The target was an Mth938 domain-containing protein, with this sequence: MSSPEIASLSWGQMKVQGSTKTYKDCKVWPGGSRAWDWRETGTEHSPGVQPADVEEVVKKGVQTLVIGRGMSEALKVPPSTLEYLEKQGIDVRVLQTEQAVKEYNALVAQGVRVGGVFHSTC

The starting design was a 64-residue minibinder: QLREVLRIAFKVIDKTGGYKNMFSKEELKRILKENGYNVEIDEYDYRVFMEILRKAYKKEKGLQ

Computed backbone of the complex, before any changes:
């Protein structure tokens, strides 16, 4: 299964290739995407993205995981989450969401099994 | 795009006399929708956005 492209990004709205949904926050992996619901894990902007938020994508079998931390970079990514990903052997890219989308799509074009979690507001 | 969203909000604040925290979540959603940003704002987004907006507005005006 190949990783879908992110078809569009604007403030608070994302579309992913192969999905009819518009996402504010989304998870993307080889073969799929879904809404990223922060209430499932209790995530807030600080202390930020938890290991539980990325575990689903990791279990799909990715080489690289891109984290879009918001258009204002308000979403933190704490050391515990980075350590979790390193333990899994995953190359991690943490970027402002516009840059994160560009990096993610570039990796898709290169044929990398890339996944991501993206926050498209603050 | 963030700068555009902030600019939209600045115009409304300026038009209505500069009241702090004057946007409800519903009012913010309406204003954004009117300007092409049909976004489902949740309570997390609202709190963080309003803090960012307050700081950016003060910075824009704090040079006065």
């Amino acid at each position: 299964m190949s990783s879908p492209e992110i078809a569009s990004l604007s403030w608070g709205q994302m579309k992913v290739q192969g999905s009819t949904k518009t996402y504010k926050d989304c998870k993307v992996w080889p073969g799929g995407s879904r809404a990223w619901d922060w209430r499932e894990t209790g995530t807030e902007h600080s202390p930020g993205v938890q290991p539980a938020d990325v575990e689903e994508v990791v279990k799909k079998g990715v080489q690289t995981l891109v984290i879009g931390r918001g258009m204002s970079e308000a979403l933190k990514v704490p050391p515990s989450t980075l350590e979790y990903l390193e333990k899994q052997g995953i190359d991690v890219r943490v970027l402002q969401t516009e840059q994160a989308v560009k990096e993610y799509n570039a990796l898709v074009a290169q044929g990398v099994r890339v996944g991501g979690v993206f926050h498209s507001t603050c | 795009q963030l700068r555009e969203v902030l600019r939209i909000a600045f115009k409304v604040i300026d038009k209505t006399g500069g009241y702090k925290n004057m946007f409800s979540k519903e009012e913010l959603k309406r204003i954004l929708k009117e300007n092409g940003y049909n976004v489902e704002i949740d309570e997390y987004d609202y709190r963080v956005f309003m803090e960012i907006l307050r700081k950016a507005y003060k910075k824009e005006k704090g040079l006065q």

The site centered on target W11 and C122, which offered hydrophobic surface, and target K24 and T121, which offered a positive charge and a hydroxyl. Target E44 and H45 lay on one flank, with M71, S72 and E98 on another. Every structure and outcome here came from computational prediction, and none was tested at the bench. Each variant was made from the running best and compared with it, and all changes were in the binder.

## Variant 1: V5F and F49D

V5, in the binder's first helix, rested against target W11, while F49, in the third helix, touched both W11 and C122. Predicted binding after V5F and F49D was reduced, and the starting design stayed.

The variant could not be placed on the target with confidence. Putting a carboxylate on a hydrophobic patch was a plausible cause, though the bulkier residue at position 5 could also have contributed.

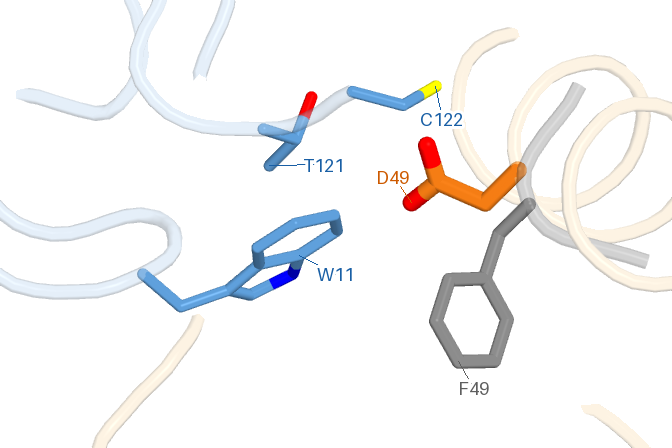
F49D near target W11, T121 and C122, with the old side chain in gray, the new one in orange and target residues in blue. In every panel, a dashed line is a polar contact in that particular model; the description keeps to bonds found in a majority of the models.

## Variant 2: Y44D

Binder Y44, in the third helix, lay against target E44. With Y44D, the binder was expected to grip more tightly, and this became the running best.

D44 touched target E44 and H45 and hydrogen-bonded to both the backbone and side chain of H45. Binder E40 also gained a backbone hydrogen bond to target K24. These bonds apparently outweighed the cost of bringing a negative charge close to target E44, so charge alone would have been a poor guide.

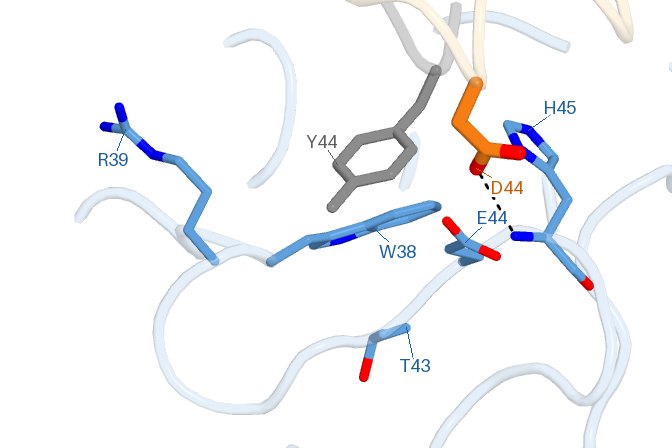
Y44D with target W38, R39, T43, E44 and H45.

## Variant 3: D45M

Binder D45, also in the third helix, formed a salt bridge with target K24 and a hydrogen bond to T121. D45M made the modelled binding far worse and was discarded.

No reliable bound arrangement emerged. Methionine has no charge to pair with lysine and is a poor hydrogen-bond acceptor, so the change probably removed a polar anchor.

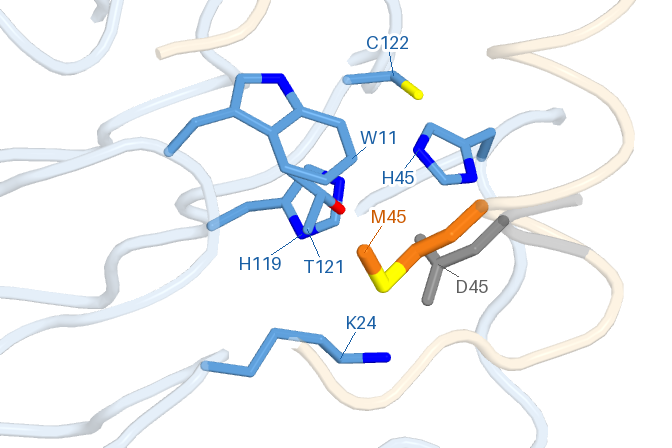
D45M laid onto the earlier design's pose, among target residues including K24, T121 and C122.

## Variant 4: N38D

N38, in a binder loop, only grazed target Q13. N38D had essentially no predicted effect and was not kept.

D38 made a backbone hydrogen bond to Q13, as asparagine had in the starting design. Such a bond needs no particular side chain, which may explain the indifference.

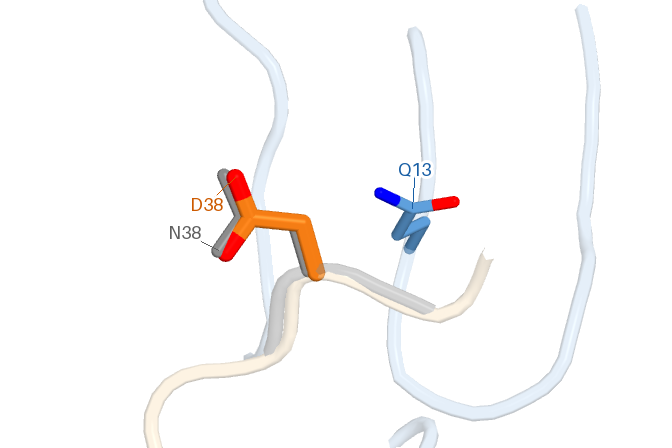
N38D beside target Q13.

## Variant 5: V5I and V39Y

Binder V5 touched target W11, and the binder's loop residue V39 sat against W11 and G12. Computed binding after V5I and V39Y fell sharply, so the running best stood.

There was no trustworthy pose to inspect. Isoleucine added just one carbon, whereas tyrosine brought a whole ring close to the target backbone. Crowding at position 39 seemed the likelier problem, but this pair could not separate the two changes.

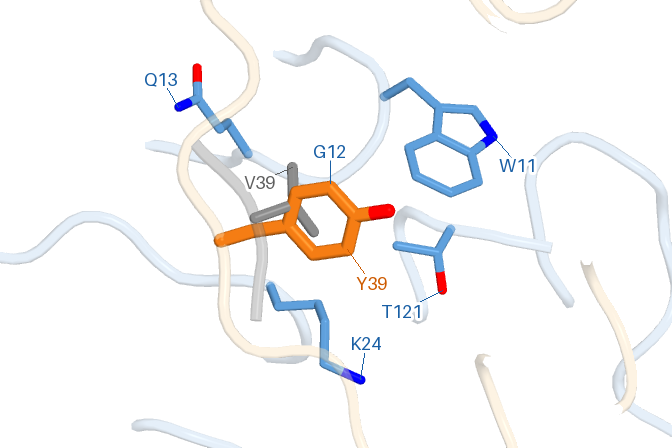
V39Y with target W11, G12, Q13, K24 and T121.

## Variant 6: N38T

Binder N38 still had only its glancing contact with target Q13. Once N38T was made, the predicted grip was about as tight as that of the running best, and asparagine stayed.

T38 made the backbone hydrogen bond to Q13, and binder Q1 lost contact with target W11. With both an acid and a branched alcohol tolerated, the side chain at position 38 appeared to matter little.

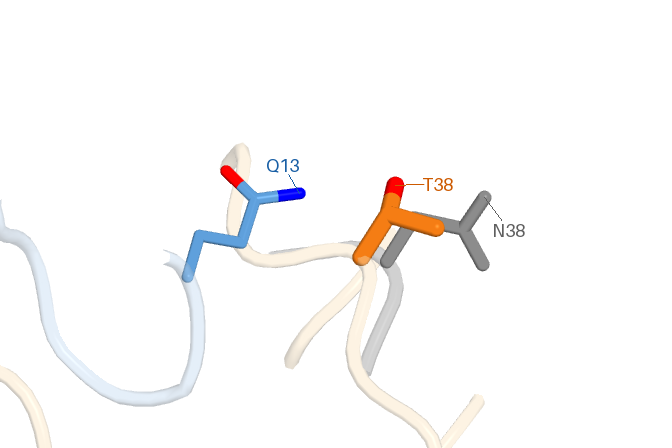
N38T beside target Q13.

## Variant 7: E4R and D45E

Binder E4, in the first helix, had no steady target contact, while D45 held target K24 and T121. Together, E4R and D45E made the design bind better in the prediction, and both were carried forward.

E45 kept the salt bridge and hydrogen bond and added a hydrogen bond to the backbone of target C122. Binder L32 also came against target W11, while R4 found no steady partner. Glutamate's extra methylene plausibly gave the same charge a better reach, although an electrostatic or helix-stabilizing contribution from R4 could not be excluded.

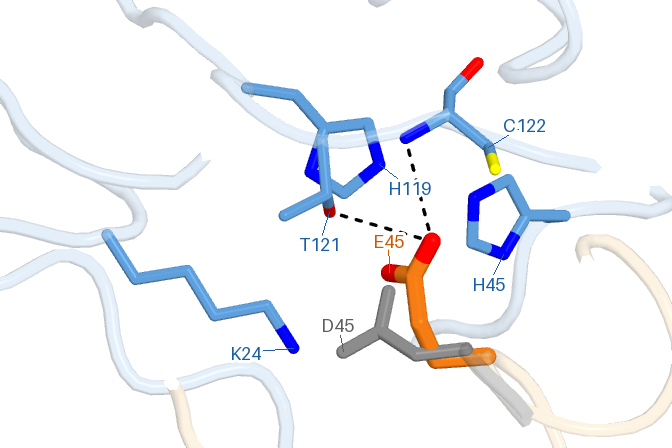
D45E with target K24, H45, H119, T121 and C122.

## Variant 8: V39F

Binder V39 now nestled against target W11, G12 and K24. V39F was computed to be unfavorable and was dropped.

F39 kept those neighbors and reached target T121 too, but binder E40 lost its backbone hydrogen bond to K24. The ring may have pushed the loop out of position, which would also fit the earlier variant containing V39Y. Touching more of the target did not mean fitting it better.

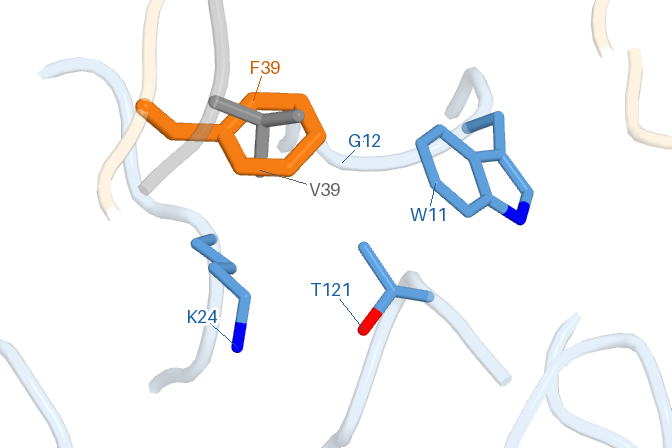
V39F with target W11, G12, K24 and T121.

## Variant 9: V5I

This time binder V5, which leaned on target W11, was changed alone. Predicted binding after V5I was about unchanged, and valine was retained.

I5 leaned on W11 too, so there seemed to be room for one more carbon. That pointed further toward V39Y as the trouble in variant 5, although the background design had since changed.

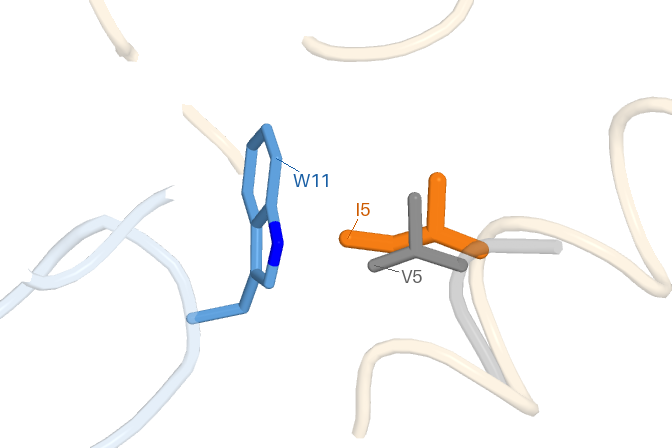
V5I beside target W11.

## Variant 10: Y37F and E45D

The binder's loop residue Y37 lay on target W11, and binder E45 bonded to target K24, T121 and the C122 backbone. With Y37F and E45D, the binder was expected to hold on more loosely, and neither change was kept.

F37 still touched W11. D45 kept K24 and T121 but lost the C122 bond. Elsewhere, binder I41 replaced L32 against W11, and binder V39 lost contact with K24. The result fitted a preference for the longer acid, though removing the tyrosine hydroxyl may have played a part.

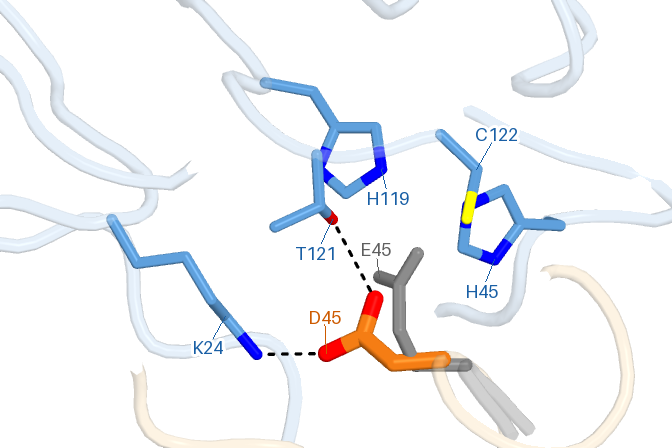
E45D with target K24, H45, H119, T121 and C122.

## Variant 11: Q1F and L2N

At the binder's N-terminus, Q1 touched target S10 and M71, and L2 touched W11 and S72. Q1F and L2N made no real difference to modelled binding and were left behind.

F1 only brushed M71, and N2 only brushed W11 and M71. Since these contacts faded at no evident cost, the first two residues probably carried little of the interface.

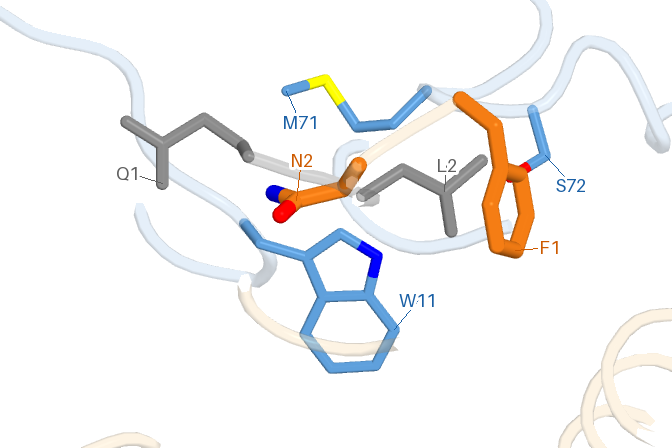
Q1F and L2N near target W11, M71 and S72, with the old binder laid onto the new pose.

## Variant 12: Q1S and Y37I

Binder Q1 lay against target S10 and M71, and binder Y37 against W11. The combination of Q1S and Y37I was predicted to be roughly neutral, leaving the running best in place.

S1 skimmed W11, and I37 maintained the packing against it. Binder E45 gained contact with target H45, while binder V39 lost W11. Position 37 seemed able to work with an aliphatic side chain, unless the two changes offset each other.

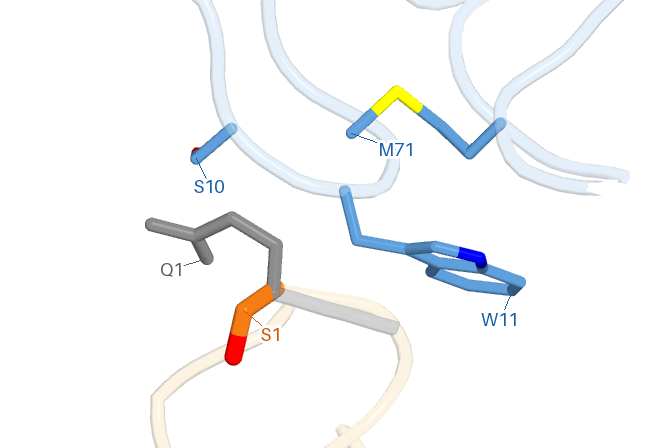
Q1S with target S10, W11 and M71.

## Variant 13: L6F

L6, in the binder's first helix, had no lasting contact with the target. Computed binding after L6F improved, making this the running best.

F6 made only light contact with target S72 and C122. However, binder R3 gained a salt bridge with target E98, while binder L32 and V39 came away from W11. The ring's own contacts hardly explained the gain, so it may have acted by shifting how the first helix sat.

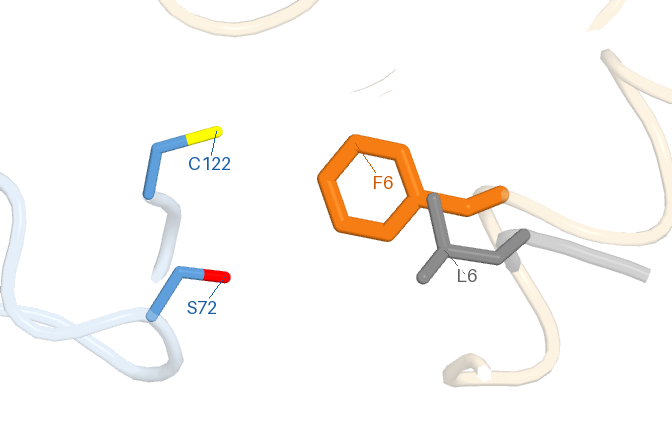
L6F with target S72 and C122.

## Variant 14: V5Y

Binder V5 still rested on target W11. Once V5Y was made, the predicted grip was looser than that of the running best, so valine stayed.

Y5 both touched and hydrogen-bonded to W11, and binder L32 and V39 returned to that residue, but binder R3 lost its packing against target M71. Given that isoleucine had been tolerated, the larger ring probably disturbed the seating of the helix by more than a hydrogen bond could repay.

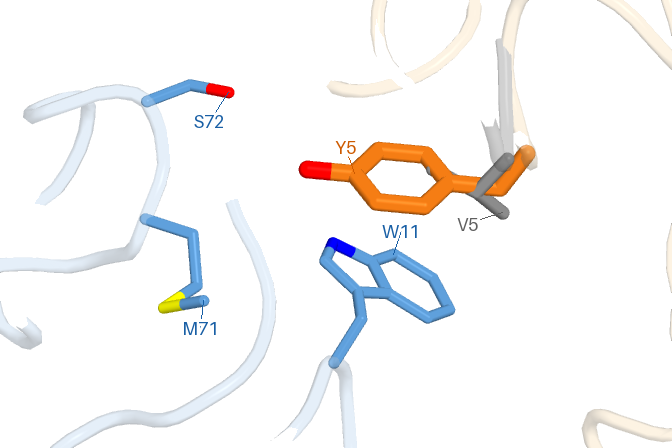
V5Y with target W11, M71 and S72.

## Variant 15: R3W

Binder R3, just before the first helix, lay against target M71, hydrogen-bonded to its backbone and formed a salt bridge with E98. R3W left the design binding about the same in the prediction and was not adopted.

W3 kept the backbone bond and spread over target W11, M71 and E98. The added packing may have made up for the lost salt bridge.

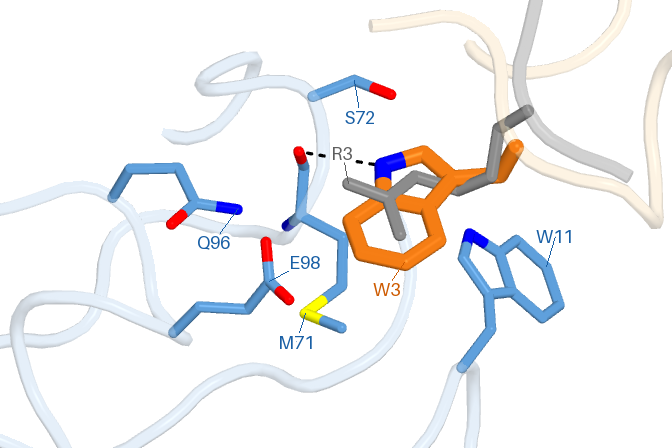
R3W with target W11, M71, S72, Q96 and E98.

## Variant 16: F49V

Binder F49 spanned target W11 and C122 from the third helix. F49V was predicted to be strongly unfavorable, and phenylalanine was kept.

V49 still touched W11 but no longer reached C122. Hydrophobicity alone was apparently insufficient, and the ring's size was probably needed to fill the space. This also fitted the loss in the variant containing F49D.

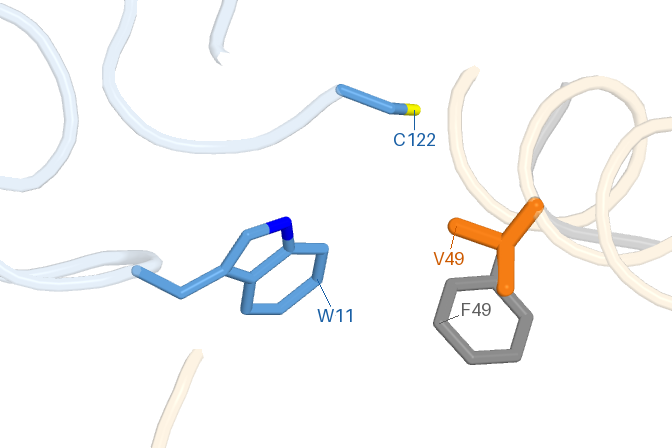
F49V with target W11 and C122.

## Variant 17: E40S

E40, in a binder loop, made a backbone hydrogen bond to target K24. Expected binding after E40S was essentially unchanged, and the running best stayed.

S40 made the same bond, suggesting that the placement of the main chain mattered more here than the side chain's charge.

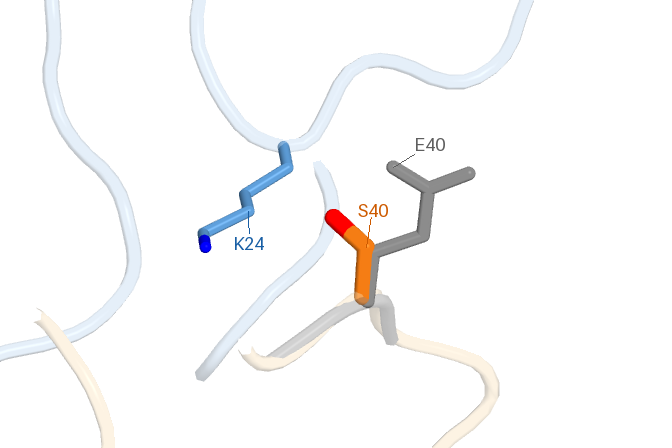
E40S beside target K24.

## The overall best and its lessons

The overall best was variant 13, which carried E4R, L6F, Y44D and D45E. It had a confidently modelled interface and was predicted to bind far better than the starting design.

Its sequence was: QLRRVFRIAFKVIDKTGGYKNMFSKEELKRILKENGYNVEIDEDEYRVFMEILRKAYKKEKGLQ

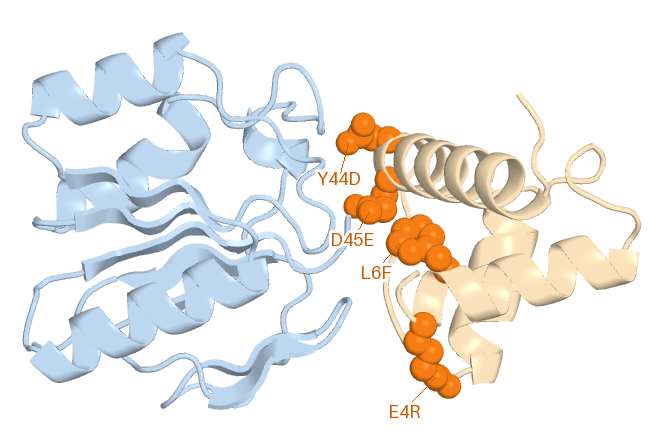
The whole final complex, with the target in pale blue, the binder in pale orange and side chains that differ from the start as orange spheres.

The predictions favored an interface built on the binder's third helix. Position 49 called for a large hydrophobic ring across target W11 and C122, with binder V48 and I52 also packing around C122. Position 45 called for an acid facing target K24 and T121. Glutamate, which also reached the C122 backbone, looked preferable, although it was never compared with aspartate in isolation. At position 44, an aspartate bonding to target H45 did better than tyrosine despite the nearby negative charge.

Around that core, the predictions favored phenylalanine at binder position 6, valine or isoleucine at 5, valine at 39, and a side chain at 37 that could pack against target W11. Arginine and tryptophan served about equally at position 3, and positions 1, 2, 38 and 40 tolerated the changes tried. The changes to avoid, on these predictions, were removing the acid at 45, shrinking or charging the side chain at 49, and putting aromatic rings at 5 or 39.